# Nanobody substitutions against an SLH domain-containing protein

A phenylalanine on a helix, with an arginine, a glutamate and a methionine nearby, marked the binding site on the target, an SLH domain-containing protein from Gammaproteobacteria. The binder was a nanobody (VHH), altered by a script one substitution at a time, always starting from the best design so far, the incumbent. Every structure here, like every gain, loss or lack of change in binding, was computed rather than measured.

Target sequence: MGGKCDVPQYYDIDFPRFDETAQQIAHATGCGIIGDTSLIGAIKPHPVKGYLTRREAVFMAIQGTSLKVTKQEPDTVTVE

Starting nanobody: QVQLVESVGGLVQPGDSLRLSCAASGPDFDRYNFAWFRQVPGKEREFVSHIFTGGATLYADSVEGRFTISRDSAKRTVYLQMNTLAPEDTAAYYCAAQSVDLIPGLEPEDYDSWGQGTLVTVSS

Structure prediction before any mutation:
């Protein structure tokens, strides 16, 4: 997979809301994290820590939550 | 393709510790993420832990704080240190591998190689 969501970086994110966490994961990267923030934004995500691609960071963020990745593209990840 | 063989499990008492290892043979050990899953007969495989190539780790809520996944590239081995074991941890434990060339995911279908499993029994 060779998109903007597959570039690794170091993360140390421990925010109480998924919308803020997703915004931090995707900030200035060109990797889009798509979801209806009115529905999912307030869900408490798993902390995201370590050397991870942006896609991997999303999967870490949703661990232990009701969230699911429903679509994946090179430059976007869709969460519901 | 990586081939995975788990160490022998065992019968232990509540509160005991046990360390599982998973020997990974084949090329490109560093090109794989690894995970442990477990399965009670009659139920689906349950995610236990995952380790990325960069060393970041994930745990199921039921084991976080008690279990530790690690990897050793020199020995081509993945470990699961299981502390404070309880009867609820009784299961067949499976080592799994996921090529970094695949889209990551944490469901069983997202792993392309599996060990044959090893039984851990915690007496009740």
């Amino acid at each position: 997979m060779g998109g903007k969501c597959d570039v690794p970086q170091y993360y140390d994110i421990d925010f109480p809301r998924f919308d803020e966490t997703a915004q931090q994961i995707a900030h200035a990267t060109g990797c889009g994290i798509i979801g209806d923030t009115s529905l999912i934004g307030a869900i408490k995500p798993h902390p995201v820590k370590g050397y991870l691609t942006r896609r991997e960071a999303v999967f870490m963020a949703i661990q232990g939550t009701s969230l699911k990745v429903t679509k994946q593209e090179p430059d976007t990840v869709t969460v519901e | 393709q990586v081939q995975l063989v788990e160490s022998v499990g065992g019968l232990v008492q509540p509160g005991d510790s046990l360390r599982l290892s998973c020997a990974a043979s084949g090329p490109d050990f560093d090109r794989y993420n690894f995970a442990w899953f477990r399965q009670v007969p009659g139920k689906e495989r349950e995610f236990v832990s995952h380790i990325f190539t960069g060393g970041a780790t994930l745990y199921a809520d039921s084991v976080e704080g008690r279990f530790t996944i690690s990897r050793d590239s020199a020995k081509r081995t993945v470990y699961l240190q299981m502390n404070t074991l309880a009867p609820e941890d009784t299961a067949a434990y499976y080592c799994a591998a996921q090529s970094v060339d695949l889209i990551p995911g944490l469901e069983p279908e997202d792993y392309d190689s599996w060990g044959q499993g090893t039984l851990v029994t915690v007496s009740s």

Residues are numbered sequentially along each chain, not by an antibody scheme. In the starting model, the binder's CDR2 set Phe52 against target Leu52 and Glu56, Ala56 against target Leu52, and Leu58 against target Met60 and Gln63. Framework Phe47 also met target Gln63. From CDR3, Ile103 lay against target Met1 and Gln72, and Pro104 against target Arg55 and Phe59, the helical phenylalanine.

## Step 1: Thr57Ile

Thr57Ile, in CDR2, left predicted binding essentially unchanged. Threonine only grazed target Met60, and isoleucine did the same. Both are branched at the beta carbon, and trading a hydroxyl for more hydrocarbon probably mattered little with so little contact. The starting design remained the incumbent.

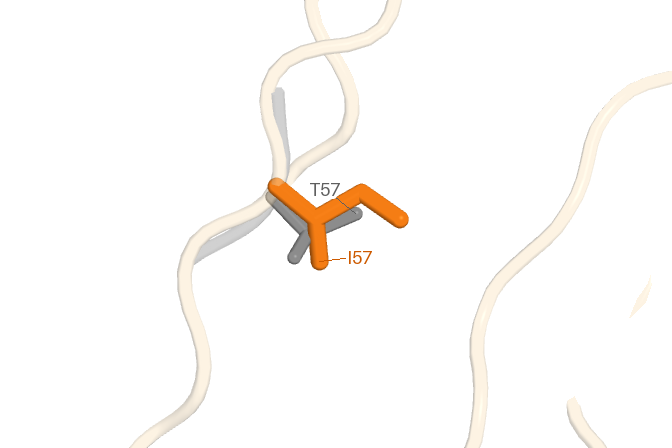
Thr57Ile, with the old side chain in gray and the new in orange; target residues, blue in close-ups, are too distant to be drawn here. Only one of the repeated predictions is pictured each time, with dashes for its possible hydrogen bonds; the discussion ignores those that don't recur across predictions.

## Step 2: Ile103Pro

In CDR3, Ile103Pro was predicted to improve binding. Isoleucine had rested on target Met1 and Gln72, whereas proline rested on Gln72 alone, so added contact did not explain the gain. Proline's ring restricts the backbone and may have helped hold the loop in a shape suited to the site. The substitution was carried forward.

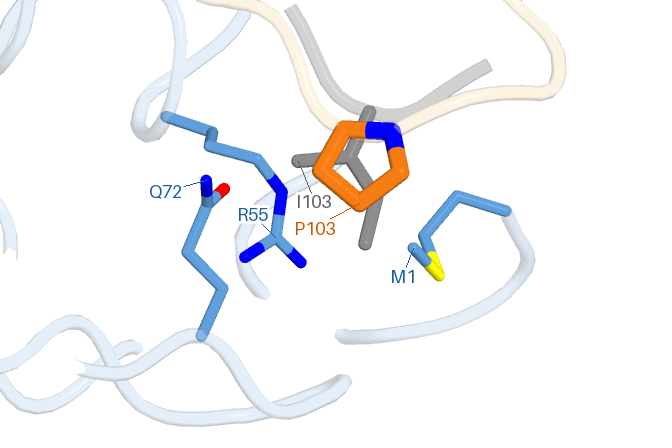
Ile103Pro with target Met1, Arg55 and Gln72.

## Step 3: Leu58Phe

Predicted binding was greatly reduced by Leu58Phe in CDR2. In the incumbent, leucine fitted against target His46, Met60 and Gln63; with phenylalanine, the nanobody could not be placed reliably. A broad, rigid ring may have been too much for a space that suited leucine, although both are hydrophobic. Leucine stayed.

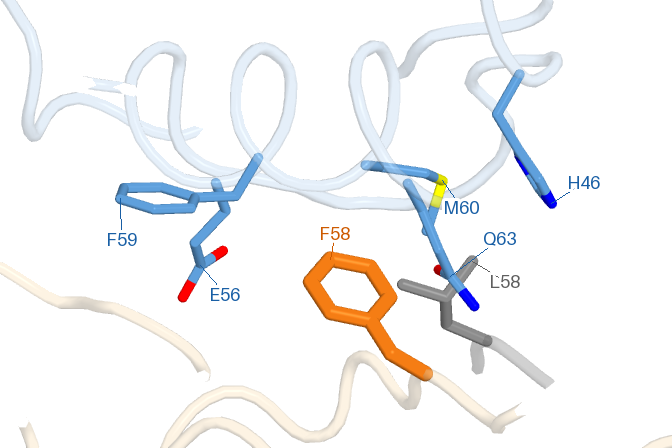
Leu58Phe with target His46, Glu56, Phe59, Met60 and Gln63.

## Step 4: Phe52Gln

Phe52Gln, also in CDR2, was predicted to impair binding severely. The binder's phenylalanine had lain against target Leu52 on a strand and target Glu56 on the helix, while the glutamine variant had no dependable binding geometry. A flexible, polar amide was probably a poor replacement for a flat nonpolar surface spanning those two elements. The incumbent was retained.

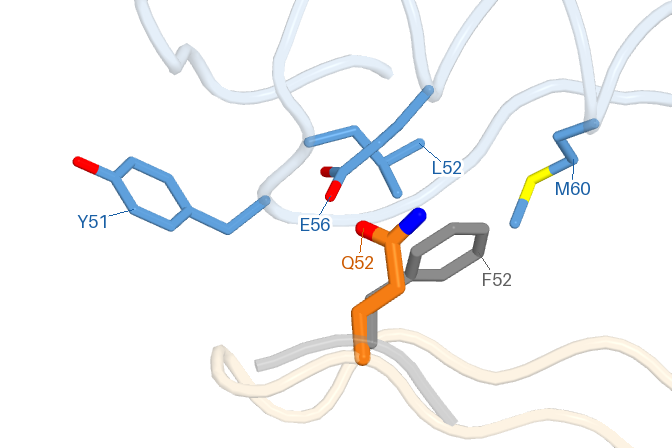
Phe52Gln, with the variant laid onto the earlier design's pose, beside target Tyr51, Leu52, Glu56 and Met60.

## Step 5: Asn33Ser

With Asn33Ser in CDR1, predicted binding stayed about the same. Asparagine had brushed target Glu56, and the shorter serine made no consistent contact. Elsewhere, binder Leu106 settled against target Phe59, without a net benefit. Position 33 seemed to contribute little directly, and serine was not adopted.

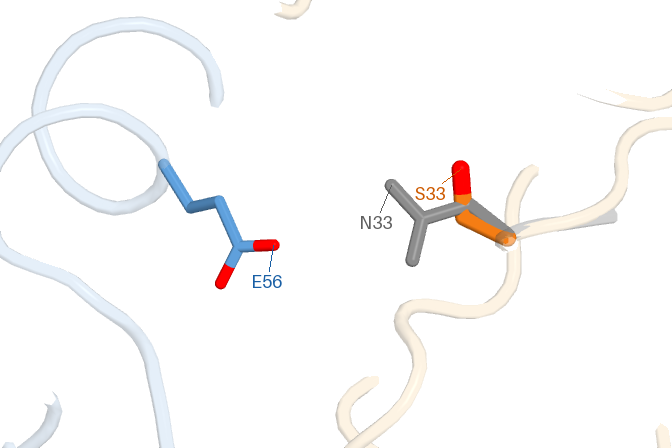
Asn33Ser with target Glu56.

## Step 6: Ala56Glu

The CDR2 substitution Ala56Glu made no appreciable difference to predicted binding. Glutamate kept alanine's contacts with target Gly50 and Leu52 and added a hydrogen bond to the backbone of target Tyr51. Binder Leu58 also reached target Phe59, the backbone of binder Tyr59 hydrogen-bonded to target Gln63, and binder Glu64 hydrogen-bonded to target His46.

The cost of drawing a charged, flexible side chain out of water may have offset these additions. The incumbent kept its alanine.

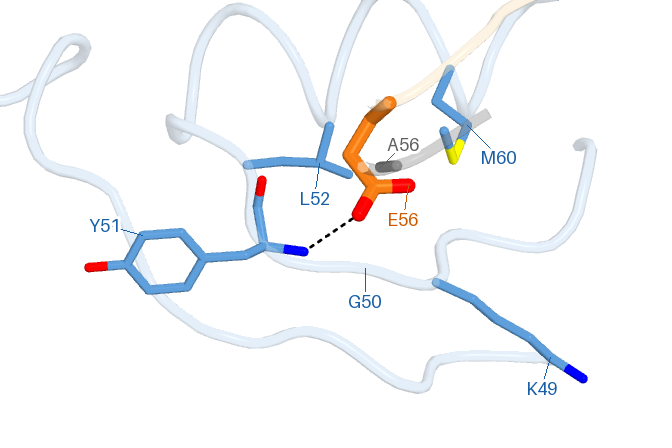
Ala56Glu with target Lys49, Gly50, Tyr51, Leu52 and Met60.

## Step 7: Thr57Trp

Thr57Trp sharply reduced predicted binding. Like threonine, tryptophan made only glancing contact with target Met60, so the contacts did not account for the loss. Since isoleucine had been tolerated here, the much bulkier indole may have disturbed CDR2 itself, next to the interface residues on either side. The substitution was discarded.

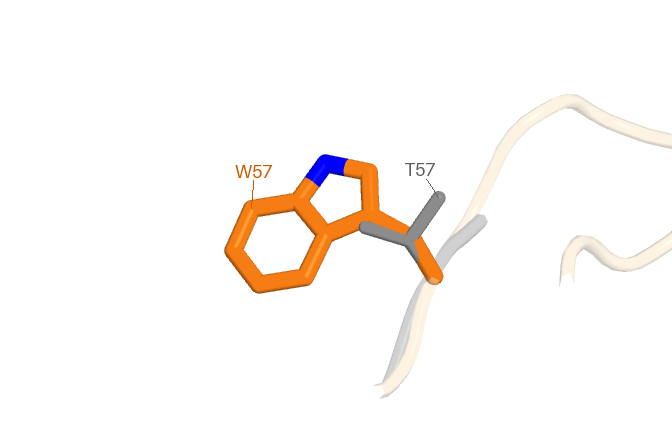
Thr57Trp, with no target residue near enough to be drawn.

## Step 8: Phe52His

Phe52His was predicted to impair binding by a wide margin. Phenylalanine's fit against target Leu52 and Glu56 gave way to a complex whose arrangement was uncertain. Histidine keeps a flat ring but is smaller and more polar. Together with the glutamine result, this suggested that a ring alone was not enough and that size and nonpolar character mattered. Phenylalanine remained.

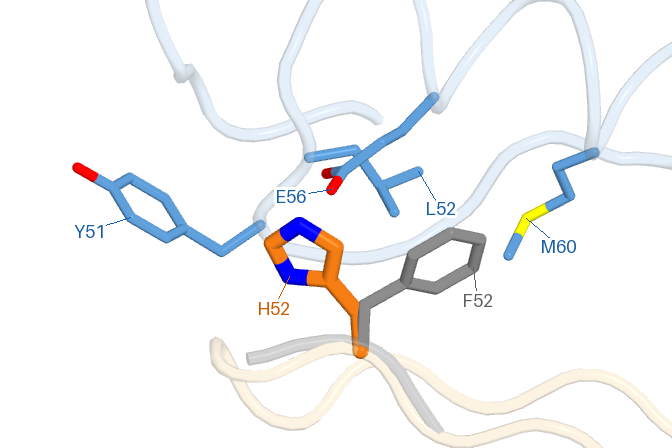
Phe52His, with the variant laid onto the earlier design's pose, beside target Tyr51, Leu52, Glu56 and Met60.

## Step 9: Pro104Leu

Predicted binding was improved by Pro104Leu in CDR3. Leucine lay against target Arg55, Glu56 and Phe59, as proline had, and its backbone formed a new hydrogen bond to target Gln72. Binder Leu106 gained contact with target Phe59, while binder Ala56 lost contact with target Gly50.

A larger aliphatic side chain plausibly gave better cover to the aromatic ring and to the hydrocarbon stems of the two charged residues. Removing proline may also have freed the backbone to hydrogen-bond. The variant, carrying Ile103Pro + Pro104Leu, became the incumbent.

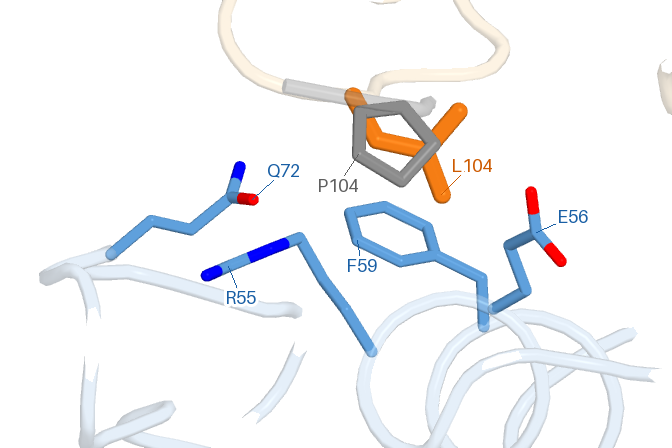
Pro104Leu with target Arg55, Glu56, Phe59 and Gln72.

## Step 10: Ala56Gly

Ala56Gly was predicted to impair binding. Alanine had sat against target Leu52, whereas glycine merely skimmed target Tyr51 and Leu52. Deleting the methyl group probably cost a small nonpolar contact and may have loosened CDR2. That reading also fitted the tolerated glutamate, which has a beta carbon as alanine does. Glycine was not kept.

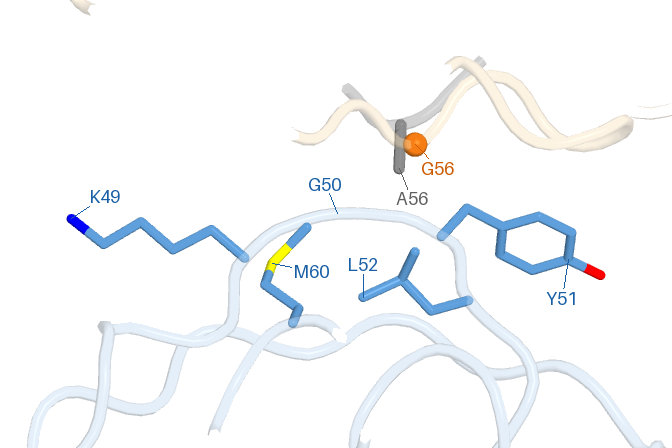
Ala56Gly with target Lys49, Gly50, Tyr51, Leu52 and Met60.

## Step 11: Leu102Val

After Leu102Val in CDR3, predicted binding was effectively unchanged. Leucine had no persistent contact with the target, and valine came only into faint contact with target Met1. This side chain appeared to lie at the margin of the interface, where shortening it cost little. The incumbent stood.

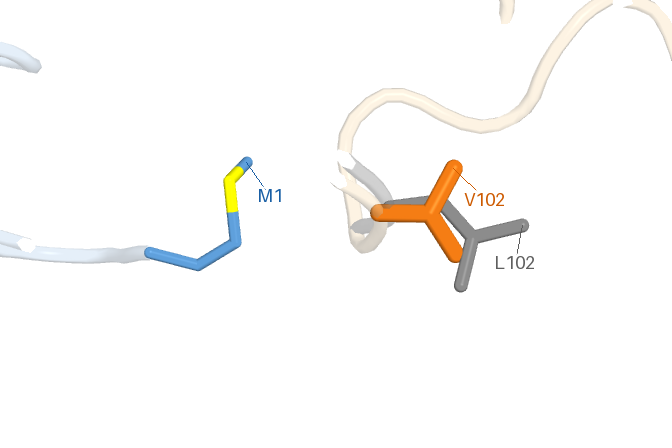
Leu102Val with target Met1.

## Step 12: Leu104Ile

Leu104Ile improved predicted binding. Isoleucine preserved leucine's contacts with target Arg55, Glu56 and Phe59, along with the backbone hydrogen bond to target Gln72. The differences lay nearby: binder Val100 gained a backbone-to-backbone hydrogen bond with target Met1, and binder Pro103 was again seen against target Gln72.

The two side chains are isomers, so shape was a likelier cause than size. Branching closer to the backbone may have steadied CDR3 and aligned the neighbouring residues. Isoleucine passed into the new incumbent.

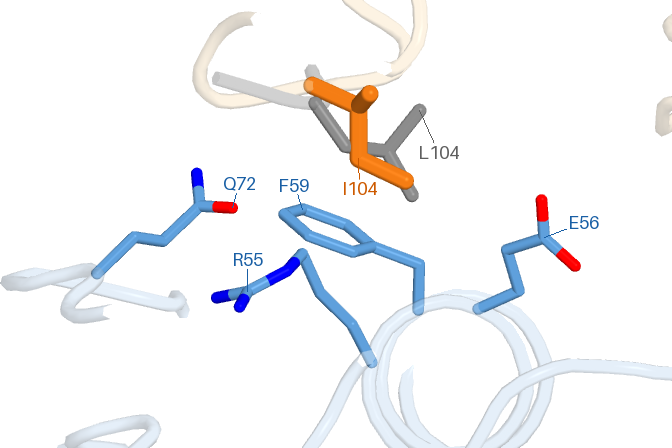
Leu104Ile with target Arg55, Glu56, Phe59 and Gln72.

## Step 13: Gly105Gln

A large reduction in predicted binding followed Gly105Gln in CDR3. Glycine had lightly touched target Phe59, and glutamine made similarly slight contact with target Phe59, Val69 and Gln72. Binder Glu64 gained a hydrogen bond to target His46, but the backbone bond between binder Val100 and target Met1 disappeared. Glycine allows backbone angles that other residues disfavor, so replacing it may have distorted the loop. The variant was dropped.

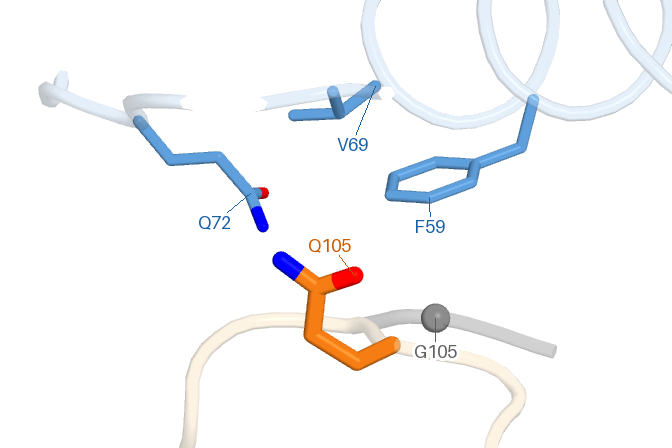
Gly105Gln with target Phe59, Val69 and Gln72.

## Step 14: Gly105Arg

Gly105Arg was predicted to impair binding heavily. Where glycine had just reached target Phe59, arginine left no trustworthy placement from which to read contacts. Losses with both a neutral and a charged long side chain suggested a need for glycine's small size or backbone freedom. Glycine was retained.

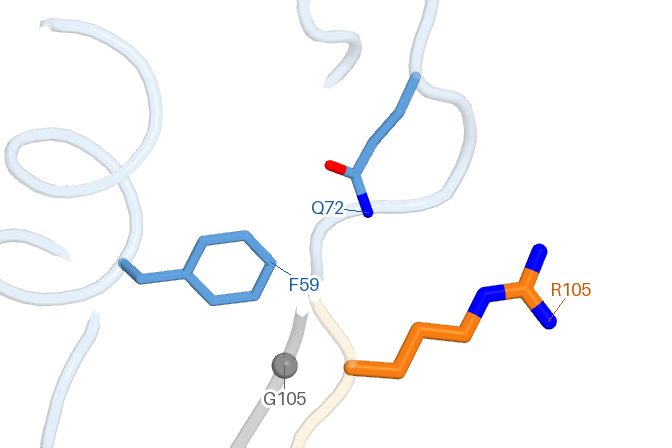
Gly105Arg with target Phe59 and Gln72.

## Step 15: Phe52Leu

With Phe52Leu in CDR2, predicted binding was greatly reduced. The nanobody took up a different pose, in which the new leucine met target Phe59 instead of phenylalanine's partners, target Leu52 and Glu56. Hydrophobicity alone apparently could not hold the original arrangement. Like glutamine and histidine, leucine lacks a broad nonpolar ring, and it was not carried forward.

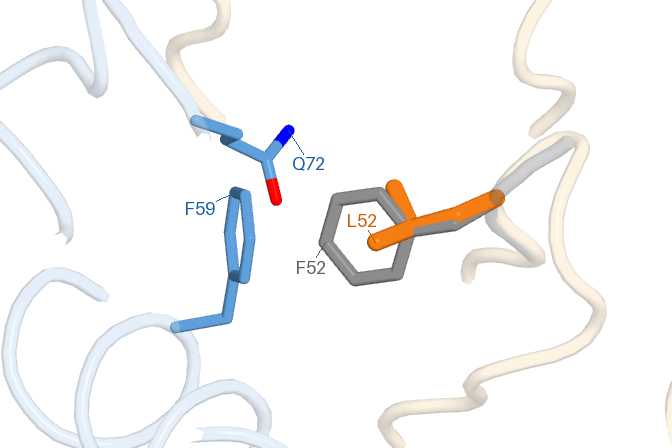
Phe52Leu, with the old binder laid onto the new pose, beside target Phe59 and Gln72.

## Step 16: Leu102Phe

Leu102Phe left predicted binding about where it was. In this incumbent, leucine brushed target Met1, and phenylalanine did no more. With smaller and larger replacements both tolerated, this CDR3 side chain probably contributed little to the interface. Leucine stayed.

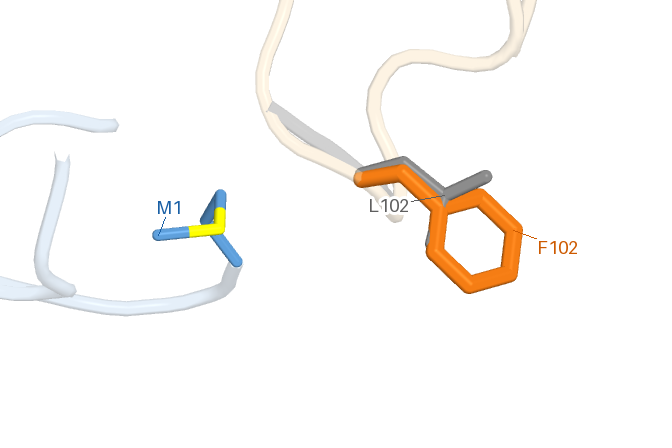
Leu102Phe with target Met1.

## The final design: Ile103Pro + Pro104Ile

The best design was the incumbent from step 12, with position 104 having reached isoleucine by way of leucine. Its predicted binding was greatly improved over the start, and its interface was modelled with confidence.

Final nanobody: QVQLVESVGGLVQPGDSLRLSCAASGPDFDRYNFAWFRQVPGKEREFVSHIFTGGATLYADSVEGRFTISRDSAKRTVYLQMNTLAPEDTAAYYCAAQSVDLPIGLEPEDYDSWGQGTLVTVSS

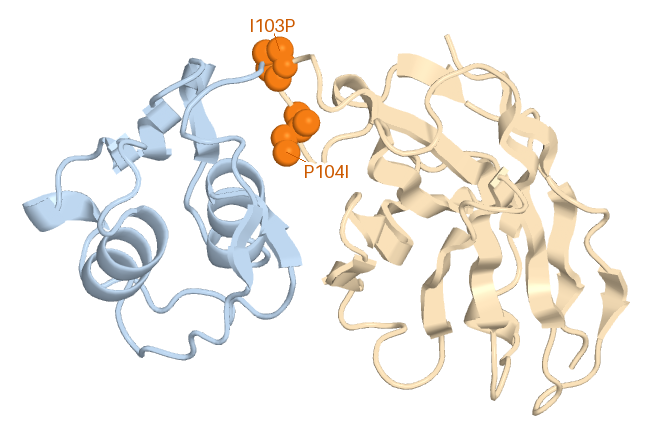
The whole final complex, with the target in pale blue, the binder in pale orange and the side chains of Ile103Pro + Pro104Ile as orange spheres.

## What the predictions favored for this target

In CDR2, the predictions favored closely fitted nonpolar side chains: phenylalanine at 52 against target Leu52 and Glu56, at least a methyl group at 56 against target Leu52, and leucine at 58 against target Met60 and Gln63. In CDR3, they favored proline at 103 beside target Met1 and Gln72, a branched aliphatic residue at 104, preferably isoleucine, against target Arg55, Glu56 and Phe59, and glycine at 105.

The final interface drew its hydrogen bonds from the binder's backbone: Tyr59 to target Gln63, Val100 and Asp101 to the backbone of target Met1, and Ile104 to target Gln72. Loop shape therefore appeared to matter alongside side-chain chemistry.

The substitutions tried at binder positions 33 and 102 offered no predicted gain, nor did glutamate at 56 or isoleucine at 57. The predictions argued against replacing binder Phe52, trimming position 56 to glycine, introducing tryptophan at 57 or phenylalanine at 58, and placing a long side chain at 105.